# A nanobody against a bacterial methyltransferase domain

The starting design is a 119-residue nanobody set against a bacterial methyltransferase domain-containing protein, mainly along its helices.

Target sequence: MDRKPEPELMDDEAQALAYAQADFSEAHDRFVALFTECFPGEPGSGVCLDLGCGPADVLVRFARAHPACRLDGVDGAPAMLALAECAVGAAHLQDRVRLIHGYLPGAELPGRDYDAVISNSLLHHLAVPAVLWETAKRYGRPGAALFVMDLLRPDTPARLDELVRRHAADAPSVLQRDFRNSLLAAYRPDEVKAQLEHAGLGSCRVSVISDRHWIAFGRL

Starting nanobody: QVQLQESGGGLVQAGGSLRLSCAASGYAISLYLMAWYRQAPGKEREFVATIKRDGSTGYADSVKGRFTISRDNAKNTVYLQMNSLKPEDTAVYYCAAALSYPYFPFLRWGQGTQVTVSS

Here is the predicted structure of the unmutated complex.
Amino acid sequence: MDRKPEPELMDDEAQALAYAQADFSEAHDRFVALFTECFPGEPGSGVCLDLGCGPADVLVRFARAHPACRLDGVDGAPAMLALAECAVGAAHLQDRVRLIHGYLPGAELPGRDYDAVISNSLLHHLAVPAVLWETAKRYGRPGAALFVMDLLRPDTPARLDELVRRHAADAPSVLQRDFRNSLLAAYRPDEVKAQLEHAGLGSCRVSVISDRHWIAFGRL
Amino acid sequence: QVQLQESGGGLVQAGGSLRLSCAASGYAISLYLMAWYRQAPGKEREFVATIKRDGSTGYADSVKGRFTISRDNAKNTVYLQMNSLKPEDTAVYYCAAALSYPYFPFLRWGQGTQVTVSS
Repeated sequence: MDRKPEPELMDDEAQALAYAQADFSEAHDRFVALFTECFPGEPGSGVCLDLGCGPADVLVRFARAHPACRLDGVDGAPAMLALAECAVGAAHLQDRVRLIHGYLPGAELPGRDYDAVISNSLLHHLAVPAVLWETAKRYGRPGAALFVMDLLRPDTPARLDELVRRHAADAPSVLQRDFRNSLLAAYRPDEVKAQLEHAGLGSCRVSVISDRHWIAFGRL
Repeated sequence: QVQLQESGGGLVQAGGSLRLSCAASGYAISLYLMAWYRQAPGKEREFVATIKRDGSTGYADSVKGRFTISRDNAKNTVYLQMNSLKPEDTAVYYCAAALSYPYFPFLRWGQGTQVTVSS
């Protein structure tokens, strides 16, 4: 089925409270675990760039798993960075984590030659996915680890319905709708591989890791 | 919807103390991450302190050891105890209530309260 960009959602406090009861920790822990499997011993004492860090939940988990690493997190949304500041502060990570307000692709980041470039759940928001791959190439050092995880768009409406039932059956209706919309906005592994080839990153691999997620990983 | 009202600001001599309060109505503060931010004239808003739903706290380096965030769920109120105040602490202080999940941040601000620290 064809990709359908996410519709704009109205801000609703009751819906936000329902979302706040949901637990996303399993997926975020899996991101960090899979990075470690793909790049054993990295980034060590190196520097990692997180593109689209959001409220920094993945970034904090990554920082904890890699205690010698320094990290830069980039997000264009001021509300996300406000939340990220709280998360970094509560985790006592301000000495290792720097948060940067920047809208891709136009942002000028203070760092260069990052040892790792990571991203979680940014790609499916990008109508121009090259923005992610070109930014990673621009700021990562030659040979840097690249690790991206995102949702997988299902092949059919029936498959989409099955995924929503399987993973969100007990969730409030608004969360089910938002999950459905995110799956429709997602890229498929074959589309991601084509994006990587067009960006000159054809040696990178794309692997399906569950019924709803893929990873793209390799060297910049 | 949650509504936030700050109080307790004012003029204080350097080295002094103030206690800010943030009274919430609408929803229980125990459902939110609660935070304090501040904005000095001509500067960007900056993070001051946070208390998460689980009670864990975090502080900006510039205030660590001098400021303490706390909450009273029964009064639906968050506090910022500010000790050893410096002229650099002069700012409008804002209370914030936040919910965080992937793709949809919710953030609600109070109206702010002025703190002025004279030398």

The nanobody's CDR1 loop lies on target E13 and L17, while CDR2 and nearby framework residues cover target A82, E85, C86 and A90. CDR3 runs over target A16, Y19, M80 and L83 and reaches H125. All structures here are computed, and all outcomes are inferred from them rather than measured. Each mutant is compared with the incumbent, the best design so far.

## 1. G58D

Built from the starting design, G58D is predicted to be a much weaker binder. The CDR2 glycine only grazes target G89 and A90, yet with aspartate no reliable placement emerges. There may be little room here for a charged side chain.

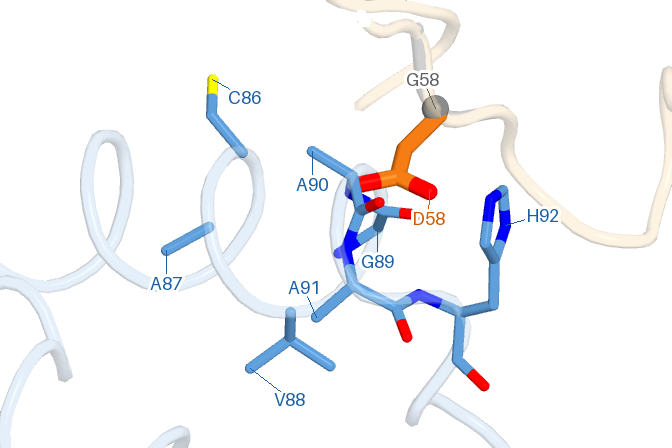
G58D overlaid on the earlier pose near target G89 and A90, with the old residue gray, the new orange and the target blue. Throughout, dashed lines are the polar contacts of just the one model drawn; only those that persist from model to model count as bonds in the text.

## 2. Y27H and G58D

For Y27H with G58D, predicted affinity declines sharply. Binder Y27 in CDR1 rests against target E13 and L17, but the mutant has no dependable pose. G58D alone does as much, so the histidine's effect is unknown.

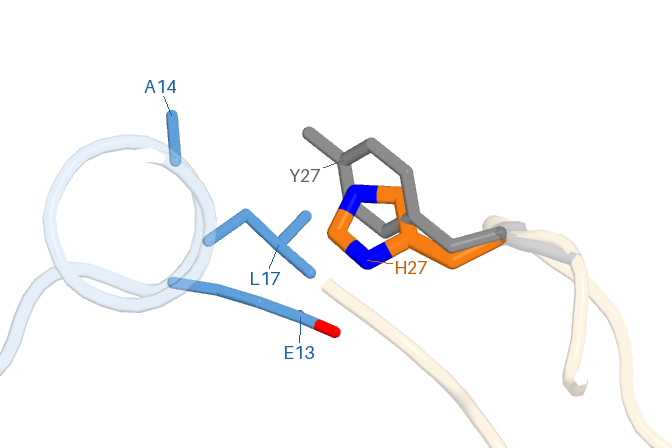
Y27H overlaid on the earlier pose beside target E13, A14 and L17.

## 3. Y103R and F104R

Of the incumbent and the Y103R/F104R mutant, the better predicted binder is the mutant. In CDR3, Y103 hydrogen-bonds to target S121 and touches H124 and H125; its replacement hydrogen-bonds to H125. Binder F104 merely leans on target D11, whereas R104 forms salt bridges with D11 and D178 and touches L9.

Pairing with these acids plausibly outweighs repulsion from nearby target R177, though neither swap is tested alone. Both carry forward.

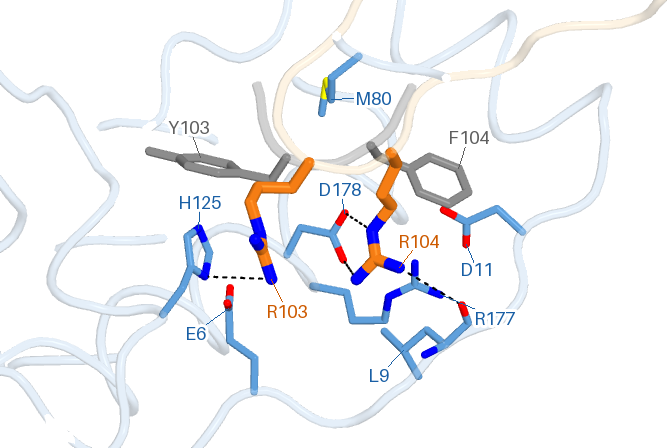
Y103R and F104R among target D11, H125, R177 and D178.

## 4. P102K

P102K reads as a probable gain in predicted affinity. Like the proline, this CDR3 lysine contacts target F24, but it adds a salt bridge to D178 and a hydrogen bond to S182. Binder Y101 also gains a hydrogen bond to target D178. Lysine seems to suit this mixed surface, offering a hydrocarbon stem to the ring and a charged tip to the acid. It is kept.

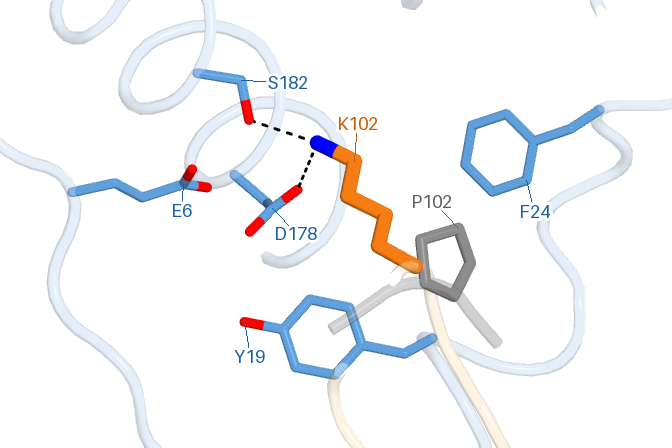
P102K near target F24, D178 and S182.

## 5. Y32F and K102R

Made from the incumbent, Y32F/K102R is modelled as the weaker binder. Without its hydroxyl, CDR1 residue 32 still touches target L17 but loses its hydrogen bond to E13. Binder R102 stays on target F24 yet gives up D178 and S182, suggesting that positive charge alone does not secure those bonds. Either swap could be responsible.

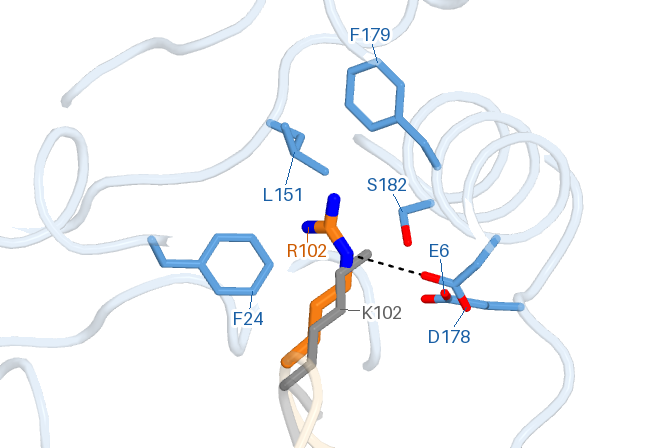
K102R beside target F24, D178 and S182.

## 6. Y101R and R104H

With Y101R and R104H, computed affinity falls steeply. In the incumbent, Y101 nestles among target Y19, A22, F24 and L175, and both edited residues bond to target D178. The mutant cannot be placed with confidence, so lost aromatic packing and charge pairing are only possible causes.

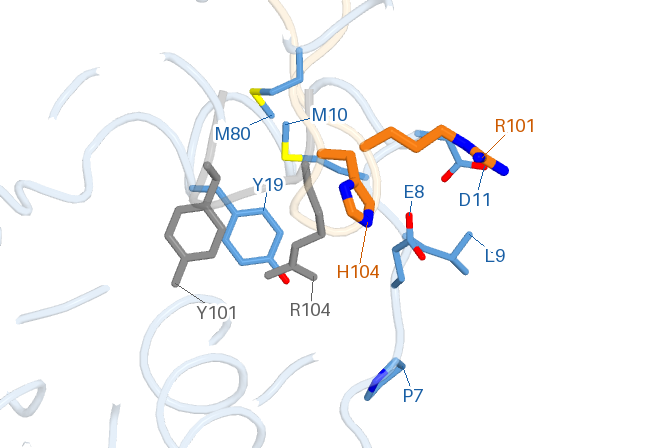
Y101R and R104H overlaid on the earlier pose near target E8, M10 and Y19.

## 7. K102Q

Between the incumbent and K102Q, prediction favors the incumbent by far. Glutamine preserves the hydrogen bond to target S182 but loses the D178 salt bridge and the F24 contact. This single swap suggests that a neutral hydrogen-bonding group cannot replace lysine's well-placed charge.

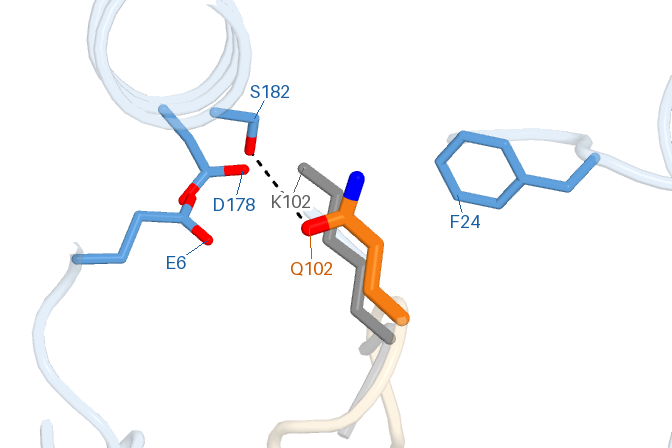
K102Q with target F24, D178 and S182.

## 8. K52L and Y59L

The prediction for K52L with Y59L is a likely gain in affinity. These CDR2 swaps alter local contacts little: L52 lies on target A90 as lysine did, and L59 makes a backbone hydrogen bond to target Q94, which tyrosine only brushes in the incumbent. Framework Y37 gains a hydrogen bond to target E85 while losing packing against A82.

Leucine may match the nonpolar alanine better than lysine does, but the credit cannot be divided. Both swaps join the incumbent.

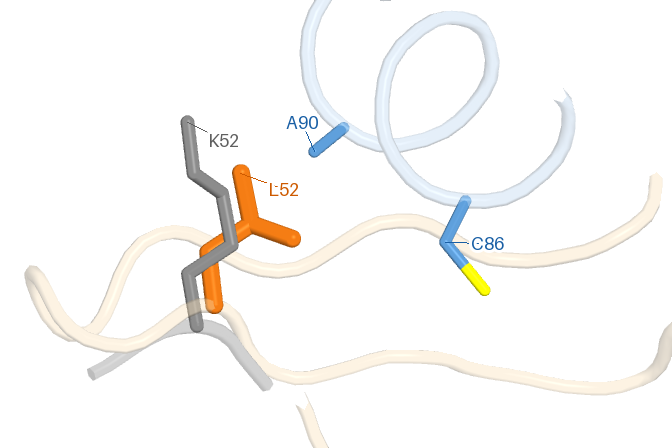
K52L beside target C86 and A90.

## 9. K102L and R103N

Derived from this new incumbent, K102L/R103N is predicted to bind far more weakly. By now binder K102 pairs with target E6 and D178, while R103 pairs with target D75 and hydrogen-bonds to the backbones of G52, N120 and S121. Leucine offers only packing, against target Y19, F24 and D178, and the shorter asparagine scarcely reaches the target. Nonpolar contact apparently cannot repay the loss of both polar networks.

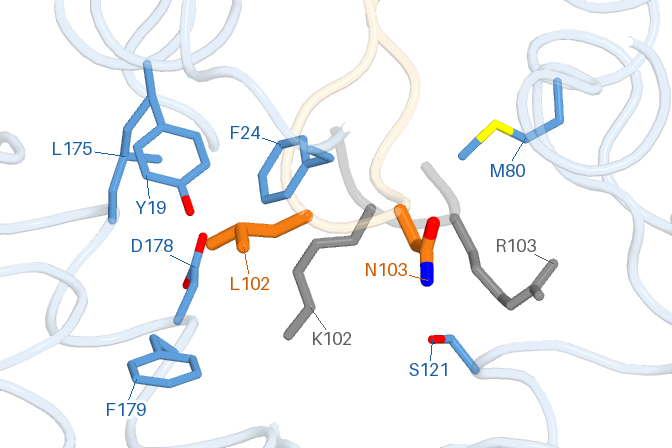
K102L and R103N among target Y19, F24, S121 and D178.

## 10. S100L

For S100L, expected affinity drops heavily. The CDR3 serine sits against target P55 and M80; leucine keeps both and adds L83. However, binder Y101 loses its hydrogen bond to target D178, and R103 its bond to target G52. The added bulk may displace these neighbors.

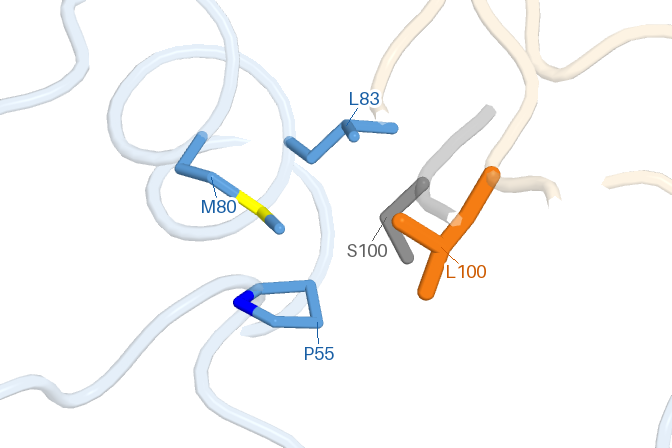
S100L against target P55, M80 and L83.

## 11. T50I and R103S

Of the incumbent and T50I/R103S, the incumbent is much the better predicted binder. Its T50 in CDR2 touches target C86, but the mutant has no trustworthy pose for comparison. Serine is probably too short to maintain R103's network around target D75, and lacks its charge, although isoleucine may also contribute.

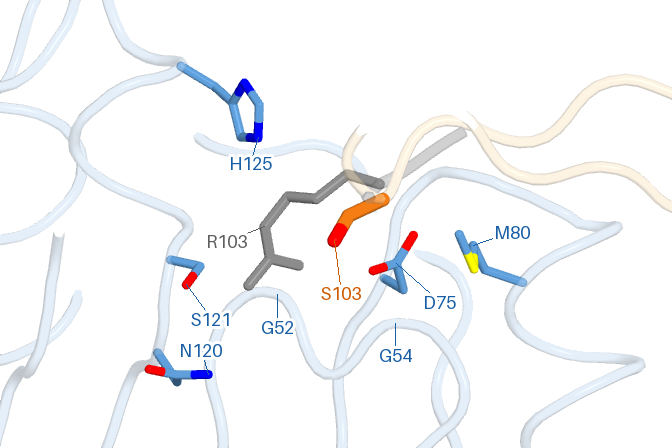
R103S near target G52, D75, N120 and S121.

## 12. P105Q

P105Q comes out as a probable loss in modelled affinity. Both residues contact target A79 and M80, so the contacts do not explain the result. Proline may help by restricting the shape of CDR3.

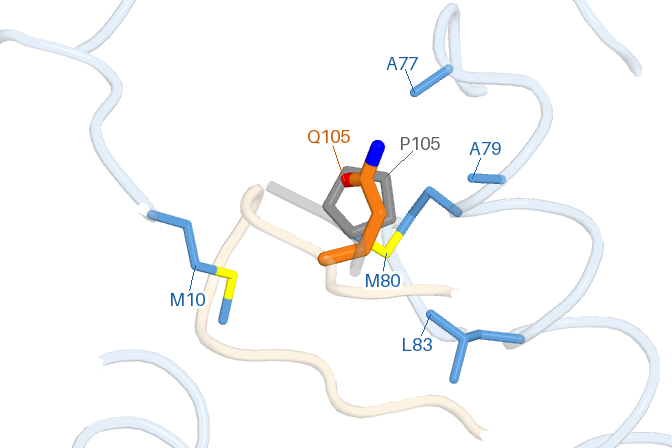
P105Q beside target A79 and M80.

## 13. Y101A and R103Q

Built on the incumbent, Y101A/R103Q is computed to be far weaker, with no reliable pose. Alanine removes the side chain that meets target A16, Y19 and D178, and glutamine removes the charge facing target D75. Either loss, or both, could unseat the loop.

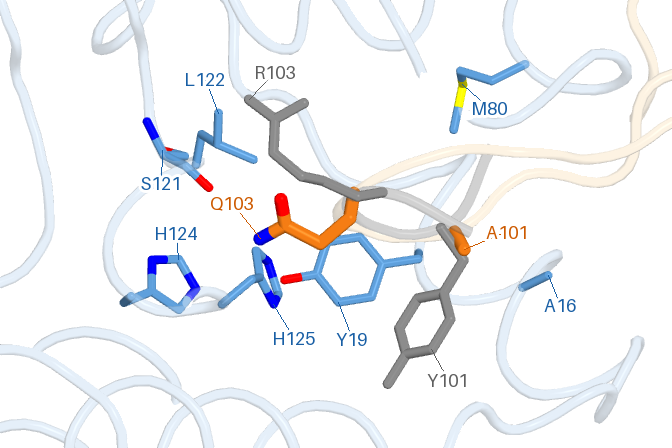
Y101A and R103Q overlaid on the earlier pose near target A16, Y19, S121 and H125.

## 14. L99P

With L99P, predicted affinity declines greatly. Proline retains contact with target A16 and L17 but loses A20. Further along CDR3, R103 abandons target G52 and D75 for E6 and P7. A constrained backbone at position 99 may redirect the loop, and the arginine's new partners apparently do not compensate.

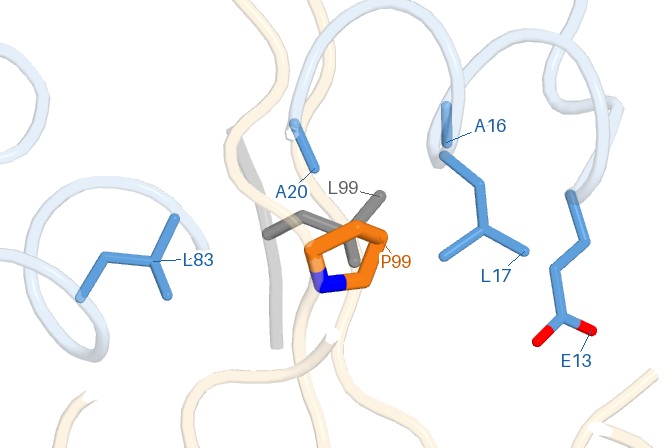
L99P near target A16, L17 and A20.

## 15. R103L and R104V

Between the incumbent and R103L/R104V, the incumbent is predicted to bind far better. Binder V104 touches target L9, as R104 does in the incumbent. Binder L103, however, keeps only target H125 from arginine's network, and Y101 loses its hydrogen bond to target D178. The contacts point toward position 103, though the paired swaps leave this unproven.

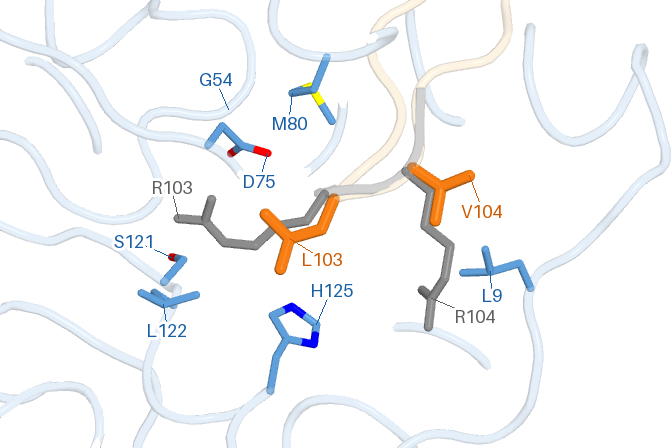
R103L and R104V among target L9, D75, S121 and H125.

## What the target asks of a binder

The best design carries K52L, Y59L, P102K, Y103R and F104R, and is predicted to bind far better than the start.

Final nanobody: QVQLQESGGGLVQAGGSLRLSCAASGYAISLYLMAWYRQAPGKEREFVATILRDGSTGLADSVKGRFTISRDNAKNTVYLQMNSLKPEDTAVYYCAAALSYKRRPFLRWGQGTQVTVSS

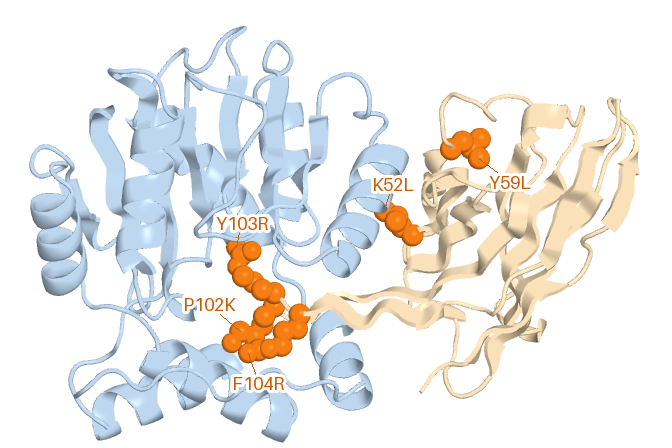
The final complex, with the target pale blue, the binder pale orange and side chains that differ from the start as orange spheres.

The predictions favor a CDR3 that delivers positive charge to specific acids: lysine at 102 for target E6 and D178, and arginine at 103 for target D75 and nearby backbone groups. Single swaps support the lysine, while the evidence for binder R103, R104 and aromatic Y101 comes from paired swaps. Around this core, the favored binder has leucine at 99, a small serine at 100 and proline at 105. Paired swaps also favor leucines at 52 and 59, and possibly the Y32 hydroxyl facing target E13.

The predictions disfavor aspartate at binder position 58, proline at 99, added bulk at 100, and neutral replacements for K102 or R103. Extra nonpolar contact appears a poor trade when it costs the loop its salt bridges or hydrogen bonds.